Side-chain replacements in a minibinder against corrinoid adenosyltransferase

Target, a corrinoid adenosyltransferase from Chloroflexota: MFFTGKGDDGTTGLLGEGRVQKYDRRMEALGALDEANAALGLARSLMGDIPETALVLEIQRQLYQLMTEIAATPENAARFQKIDEGSVLMLEKQIAALSKRIVMPSEFIVPGDSPASAAFSLARTVVRRAERRVVELADCGMVANRSLIAFLNRLSSLLFVLEIDILQQTGQQRPTLAKGD

Starting minibinder, 93 residues: SESAREAEEAFRRMLMIPYSGSMEGAELYRRRMDAMKRYLANPGDEEALEEVVEALIESDLEELRKDALEALRRFAEENGAEELREIVDELLQ

Predicted starting complex, target first:
């Protein structure tokens, strides 16, 4: 069931208010996810030749797979379902490994201490916004795969750890604290 | 003590990572870190212990949660905090 070229909003008689709102939500979620992937790309371009650079690229590929599933109709979504509990577990393992090698700041930080760390902070906020949009899709029955939300949630956590990790890899910088030190 | 410092650091990792990036998360983080600091200074503070335990139960980051529990077990052994040790042993199962 598709538009006939008369407009986005049921001008064909095929679209109800509910269908138009669902399409808008799907497009908003896909736009936020596309922006998140672009933000990850910016962060990756500012990293050096370090193992975490390959990790970010793999995550961008998984995010593309997630976007493909969301772009599919509910009837076809299973064909594109690549993000699963294993994908979430991979992120959790990376969070654990990286968090053990960094010194966690005593308070929350202000982004901006280096270009790469700032880019990770931006990516984290965009991923969090994208997660909210995907939650909206799940709430209205447009997404059945529970791992998509878990993946985005863990991704934002991983990006925070990467923000700290990349800053500390310079060996010379302390994060700027939100409350002042 | 070193065990108190290690417990605080492990707990901080467990909390800060998922709570970052929102005002609500920042407030919850501060409340729970304050409870941890109060408990480590006075292991008889049952209100602080309850808050710490709630955070441990709610954590989705299993390996960080386990690290915090193991650090708290070491603290409990060093300081004779038997209620904490019993709770930690239960949660590690």

The site combined a helical surface of the target (Ile95, Ala96, Ser99, Lys100, Ser157, Phe160 and Val161) with its loop from Met104 to Phe108. The binder met it mainly through helices 1, 2 and 4. All structures and binding outcomes were computed, not measured. Below, residues numbered 92 or higher are the target's, and the rest are the binder's.

Introduced into the starting design, Arg12Glu + Ile17Val produced a large loss in predicted binding. In helix 1, Arg12 had rested against target Met104 and Ser106, and Ile17 had filled a mostly hydrophobic patch formed by Ile95, Met104, Ser157, Phe160 and Val161. The variant could not be placed reliably on the target. Either the charge reversal or the shorter valine may have been responsible, and the start remained the current lead.

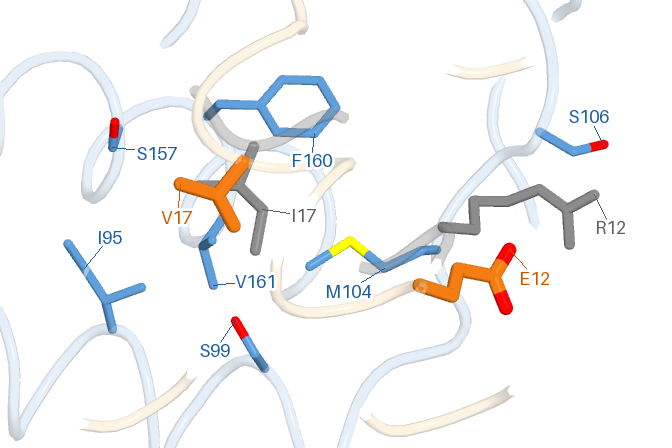
Ile17Val and Arg12Glu near target Ile95, Met104, Ser106 and Phe160, with old side chains gray, new ones orange and target residues blue. Each close-up shows one of several predicted models, with close polar atoms joined by dashes; some don't hold up in repeat predictions, and the text doesn't count them.

The Met36Leu + Glu82Asp variant's modelled engagement with the target intensified, and it became the current lead. Neither position, in helices 2 and 5 respectively, touched the target consistently before or after. Elsewhere, binder Leu64 gained contact with target Ala96 while Ile17 lost Phe160, so the contacts do not readily explain the gain.

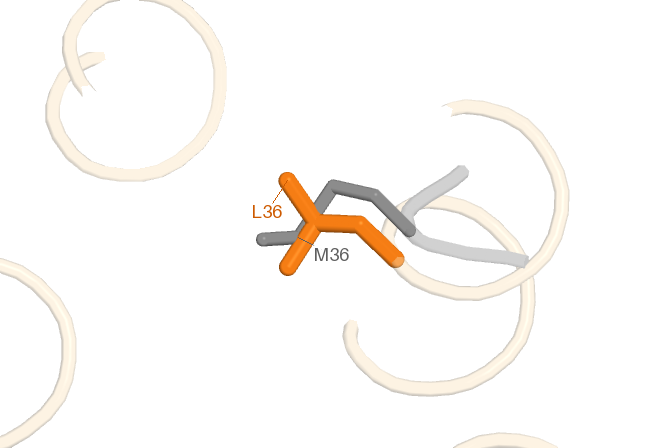
Met36Leu, with no target residue near enough to be drawn.

Set against the current lead, Ile17Tyr + Leu64Ile was predicted to bind far more weakly. Ile17 had occupied the hydrophobic patch and Leu64, in helix 4, had leaned on target Ala96, but no dependable complex emerged for the variant. Tyrosine may be too bulky and polar for that patch, although its effect was not isolated.

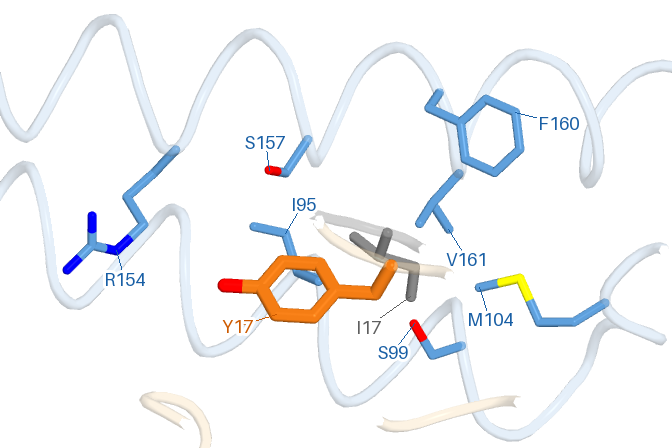
Ile17Tyr among target Ile95, Met104, Ser157, Phe160 and Val161.

Ile17Tyr + Glu63Tyr was expected to weaken the complex greatly. Glu63 of helix 4 had touched target Ala96 and formed a salt bridge with Lys100, which tyrosine cannot do. The binding mode was again uncertain, and the shared Tyr17 is the simplest suspect for both results.

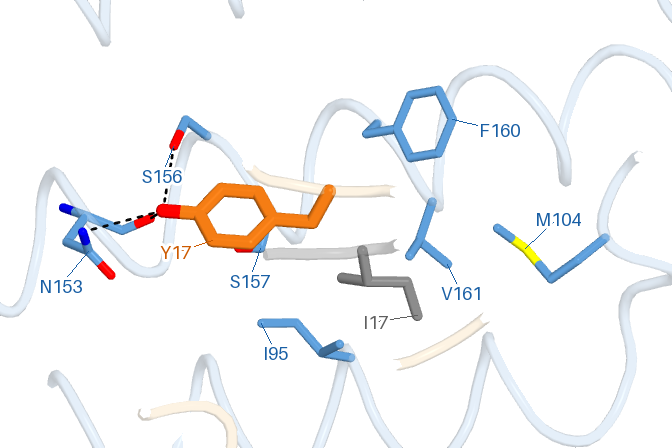
Ile17Tyr beside target Ile95, Met104, Asn153, Ser157 and Phe160.

The Arg30Asn + Leu64Ser variant was predicted to lose much of its affinity. Arg30 of helix 2 had paired with target Glu107, while also lying near the like-charged Lys179. The replacements removed that charge and the nonpolar side chain facing target Ala96. Either could have mattered, and there was no trustworthy structure to distinguish them.

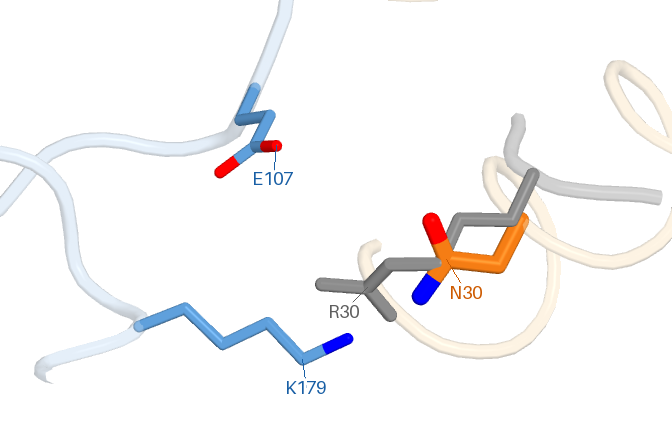
Arg30Asn with target Glu107 and Lys179.

In the current lead, Arg12Ser + Arg13Ser + Met16His + Tyr29Trp caused a steep drop in computed binding. Met16 of helix 1 had nestled among target Met104, Pro105, Glu107, Phe108 and Phe160. Arg13 and Tyr29 had hydrogen-bonded to the target backbone at Ser99 and Ser106, respectively. The variant had no clear placement, plausibly because short serines and a polar histidine stripped away much of helix 1's packing surface.

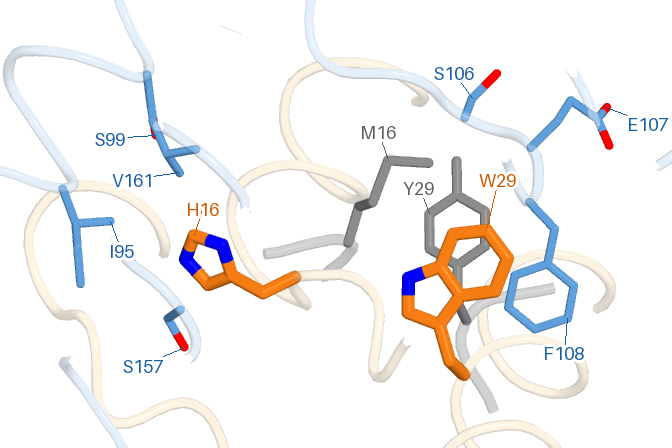
Met16His and Tyr29Trp near target Ser106, Glu107 and Phe108.

With Leu15Val + Ala26Gln + Arg30His + Glu63Leu, modelled engagement grew stronger, and all four were carried forward. Val15 made no consistent contact, and Gln26 lay against target Phe108 as alanine had. His30 exchanged the Glu107 salt bridge for a hydrogen bond, perhaps also easing repulsion from Lys179. Leu63 gave up the Lys100 salt bridge but rested on Ala96 and Lys93, whose long hydrocarbon stem can suit a leucine. A few contacts elsewhere lapsed, including binder Leu61 with target Ile95. No single replacement can take the credit, but both salt bridges were dispensable in this combination.

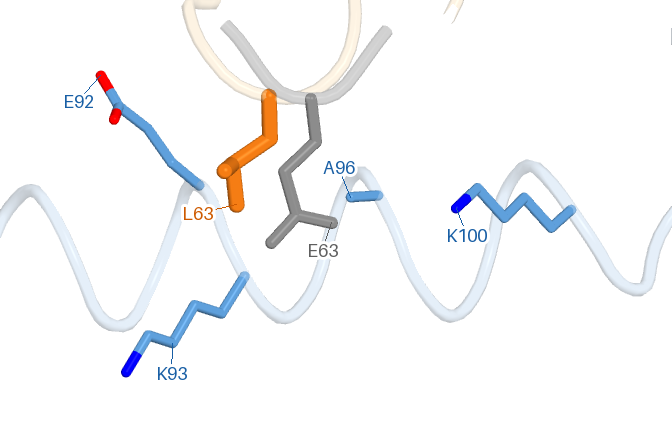
Glu63Leu facing target Glu92, Lys93, Ala96 and Lys100.

Compared with this new lead, Met16Trp + Ile17His + Leu63Val + Leu64Ile was computed to bind far more weakly. Met16 and Ile17 had shared the surface around target Met104 and Phe160, while both leucines had touched Ala96. No reliable arrangement was found. A large indole beside a polar imidazole probably fitted poorly where two nonpolar chains had been, though the helix 4 replacements may have contributed.

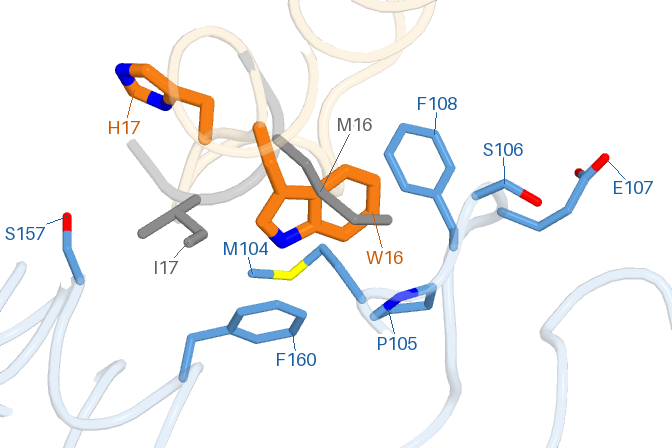
Met16Trp and Ile17His against target Met104, Phe108, Ser157 and Phe160.

Arg13Lys + Ile17His was expected to destabilize the complex severely. Lys13 still reached target Ser99 and Met104, and hydrogen-bonded to the Ser99 backbone, but no longer touched Lys100, which also lost its salt bridge to binder Asp67. His17 kept Ser157 and Val161 while losing Ile95, Met104 and Phe160. This suggests that histidine could not cover the hydrophobic patch as isoleucine did.

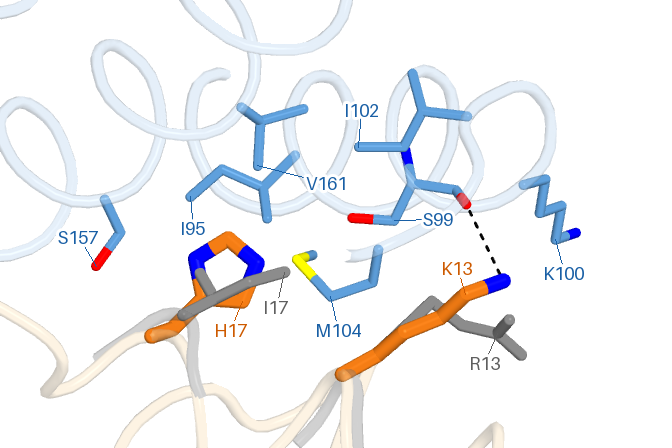
Ile17His and Arg13Lys with target Ile95, Ser99, Lys100, Met104 and Val161.

The Pro18Glu + Leu64Val variant was predicted to gain affinity, and it became the current lead. Pro18 had only grazed target Ser157, and Glu18 had no lasting contact, but removing a proline may have steadied helix 1. Val64 reached target Ile95 as well as Ala96, and the backbones of binder Glu62 and Leu63 gained hydrogen bonds to Glu92. Meanwhile, Met16 lost Pro105, Ile17 lost Ile95 and Leu63 lost Ala96. The smaller valine may have let helix 4 settle differently, but the two replacements were not separated.

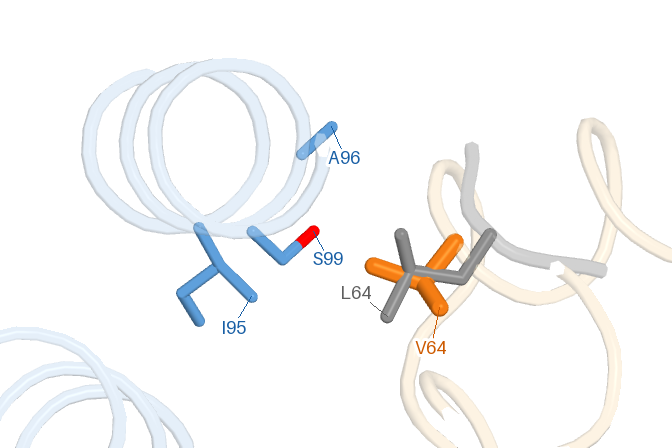
Leu64Val next to target Ile95, Ala96 and Ser99.

Added to the current lead, Met16Phe + Leu63Gly produced a large loss in predicted binding. Phe16 kept all of methionine's partners and added target Pro105, but neighbouring Ile17 lost Phe160. Gly63 gave up leucine's packing against Glu92 and Lys93, and the backbone hydrogen bonds to Glu92 disappeared. Flexible glycine may have loosened the start of helix 4, or the rigid ring may have displaced Ile17.

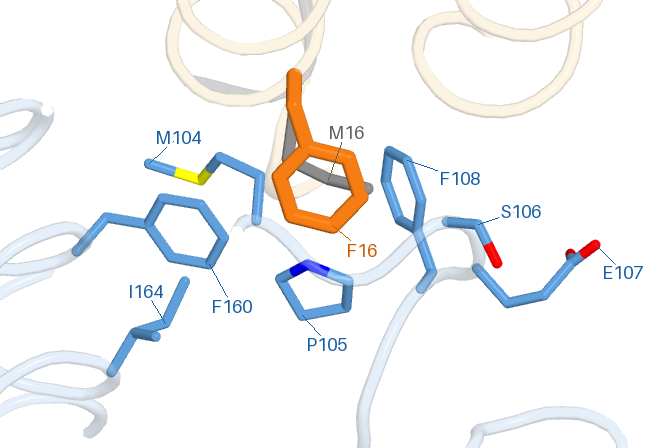
Met16Phe among target Met104, Pro105, Phe108 and Phe160.

The Ser20Gly + Leu61Gln variant's modelled engagement faded. Ser20 of helix 1 had sat against target Phe160, whereas glycine merely brushed Phe108. In the loop before helix 4, Gln61 replaced leucine's glancing contacts with a hydrogen bond to target Ser157. Ile17 regained Ile95 but lost Ser157 and Phe160, and Glu62 lost its backbone bond to Glu92. The new hydrogen bond apparently did not compensate.

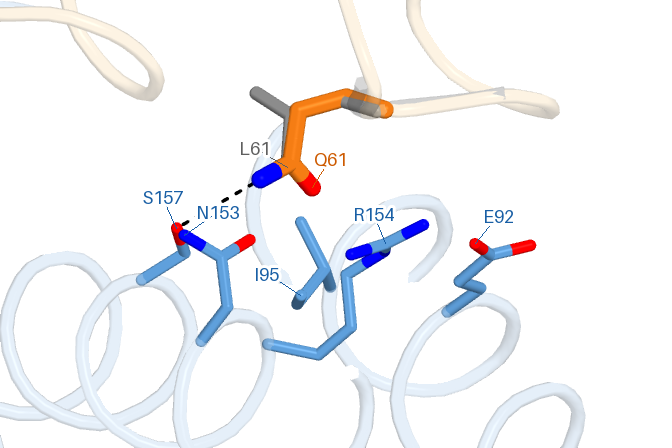
Leu61Gln near target Glu92, Ile95, Arg154 and Ser157.

Relative to the current lead, Gly21Gln + Gln26Trp was predicted to bind more weakly. Gly21, in the loop after helix 1, had skimmed target Arg124 and Arg128, while Gln21 lay against Phe160. Trp26 kept glutamine's contact with Phe108. The contacts leave the loss unexplained, although the loop may have depended on glycine's backbone freedom.

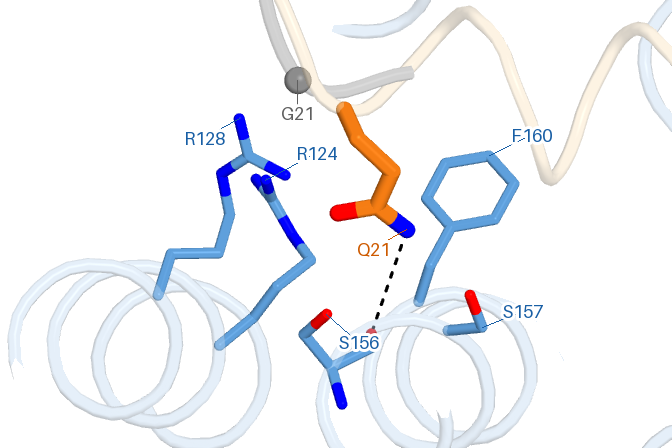
Gly21Gln beside target Arg124, Arg128 and Phe160.

Met16Leu + Ser20Tyr + Tyr29Thr + His30Lys was expected to weaken the complex. Tyr20 spread beyond target Phe160 to Phe108, Ile109 and Arg124, with hydrogen bonds to the last two. However, Leu16 touched only Pro105 and Phe108, Thr29 lost the bond to the Ser106 backbone, and Lys30 lost the Glu107 bond while bringing positive charge near Lys179. Helix 4's bonds to Glu92 also went. These losses seem to have outweighed the new contacts.

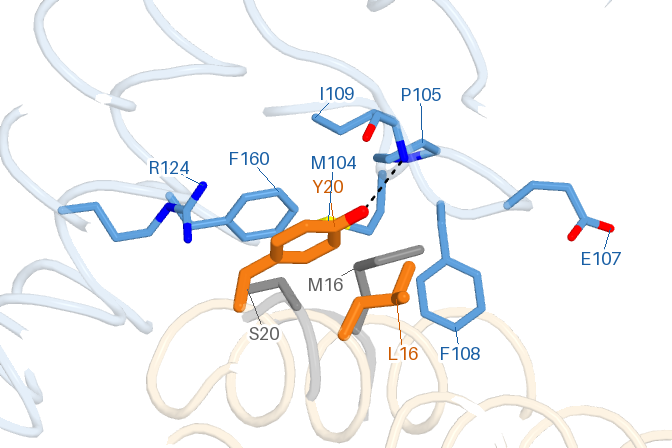
Met16Leu and Ser20Tyr with target Pro105, Phe108, Ile109, Arg124 and Phe160.

The Ser20Thr + Glu62Asp variant was predicted to keep about the affinity of the current lead, and it was not carried forward. Thr20, with its extra methyl group, touched target Phe108 in addition to Phe160. Asp62 stayed against Glu92 but lost the backbone hydrogen bond and put two negative charges close together. A gain and a cost may have cancelled.

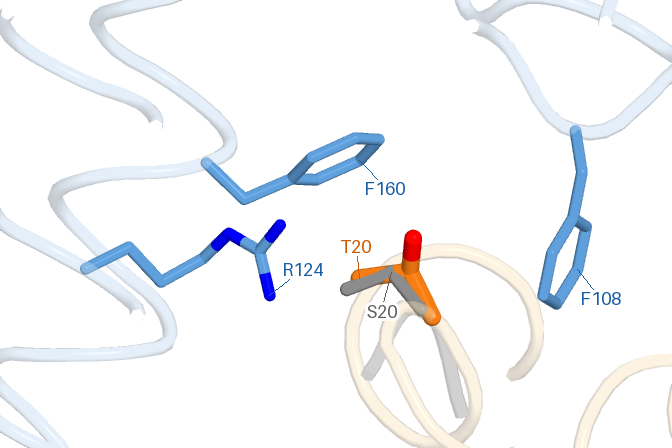
Ser20Thr near target Phe108, Arg124 and Phe160.

Introduced into the current lead, Ser20Gly + Val64Ile reduced computed binding. Ile64 met target Ile95 and Ala96 as valine had, while Gly20 hardly reached Phe108 or Phe160. Despite some new contacts nearby, Arg13 lost Lys100, Met16 lost Phe108 and His30 lost its bond to Glu107. Both Gly20 variants fared worse, which hints that a side chain here supports the packing or the helix.

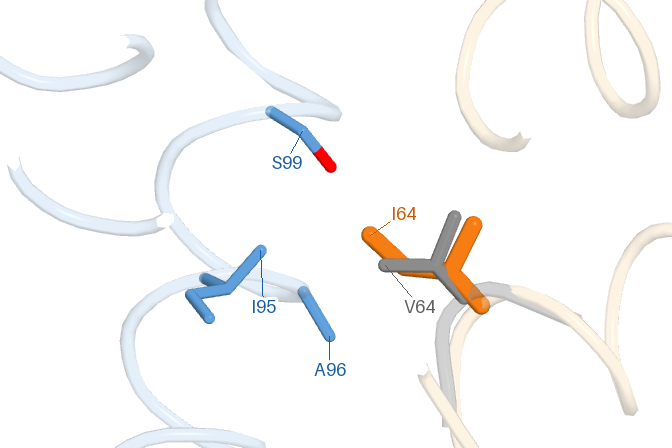
Val64Ile facing target Ile95, Ala96 and Ser99.

With Arg12Tyr + Met16Asp + Ile17Met + Tyr19Val, modelled engagement fell sharply. Arg12, Met16 and Ile17 had all gathered around target Met104, while Tyr19 had only a marginal contact with Phe108. The variant gave no credible bound structure. Placing a charged aspartate among nonpolar groups and near Glu107 is a likely cause, though it was not isolated.

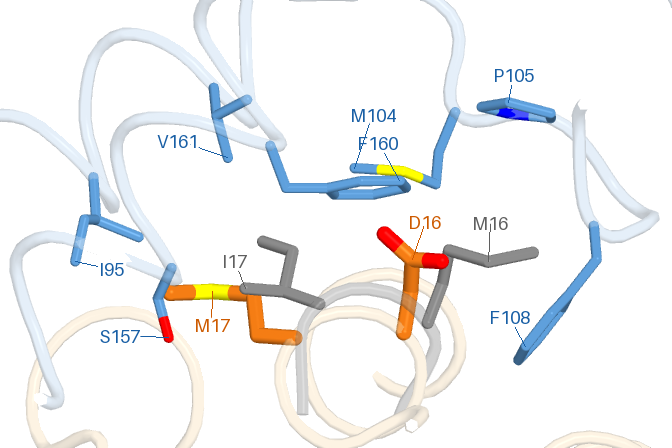
Ile17Met and Met16Asp, laid onto the earlier design's pose, with target Met104, Phe108, Phe160 and Val161.

The best design overall carried Leu15Val + Pro18Glu + Ala26Gln + Arg30His + Met36Leu + Glu63Leu + Leu64Val + Glu82Asp. It was predicted to bind far better than the start, and its interface was modelled with confidence.

Final sequence: SESAREAEEAFRRMVMIEYSGSMEGQELYHRRMDALKRYLANPGDEEALEEVVEALIESDLELVRKDALEALRRFAEENGADELREIVDELLQ

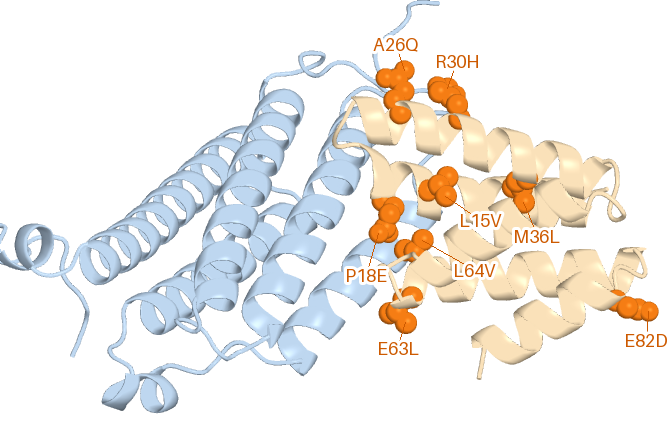
The whole final complex, with the target pale blue, the binder pale orange and side chains that differ from the start as orange spheres.

Against this target, the predictions favor Met16 and Ile17 at the center of the interface, covering the nonpolar surface of target Met104, Phe108, Phe160 and Val161, with Arg12 and Arg13 packed alongside. Every variant that altered position 16 or 17 fared worse, even with similar side chains, although each carried other replacements too. Around this core, they favor serine or threonine at 20 against target Phe160, Tyr29 bonded to the Ser106 backbone, and a largely neutral hydrogen-bonding histidine at 30 facing Glu107.

On helix 4, they favor nonpolar Leu63 and compact Val64 against target Lys93, Ile95 and Ala96, backbone hydrogen bonds to Glu92, and Asp67 paired with Lys100. They argue against aromatic or polar side chains at 16 and 17 and glycine at 20 or 63, and more tentatively against replacing Gly21 or placing like charges beside target Lys179 and Glu92.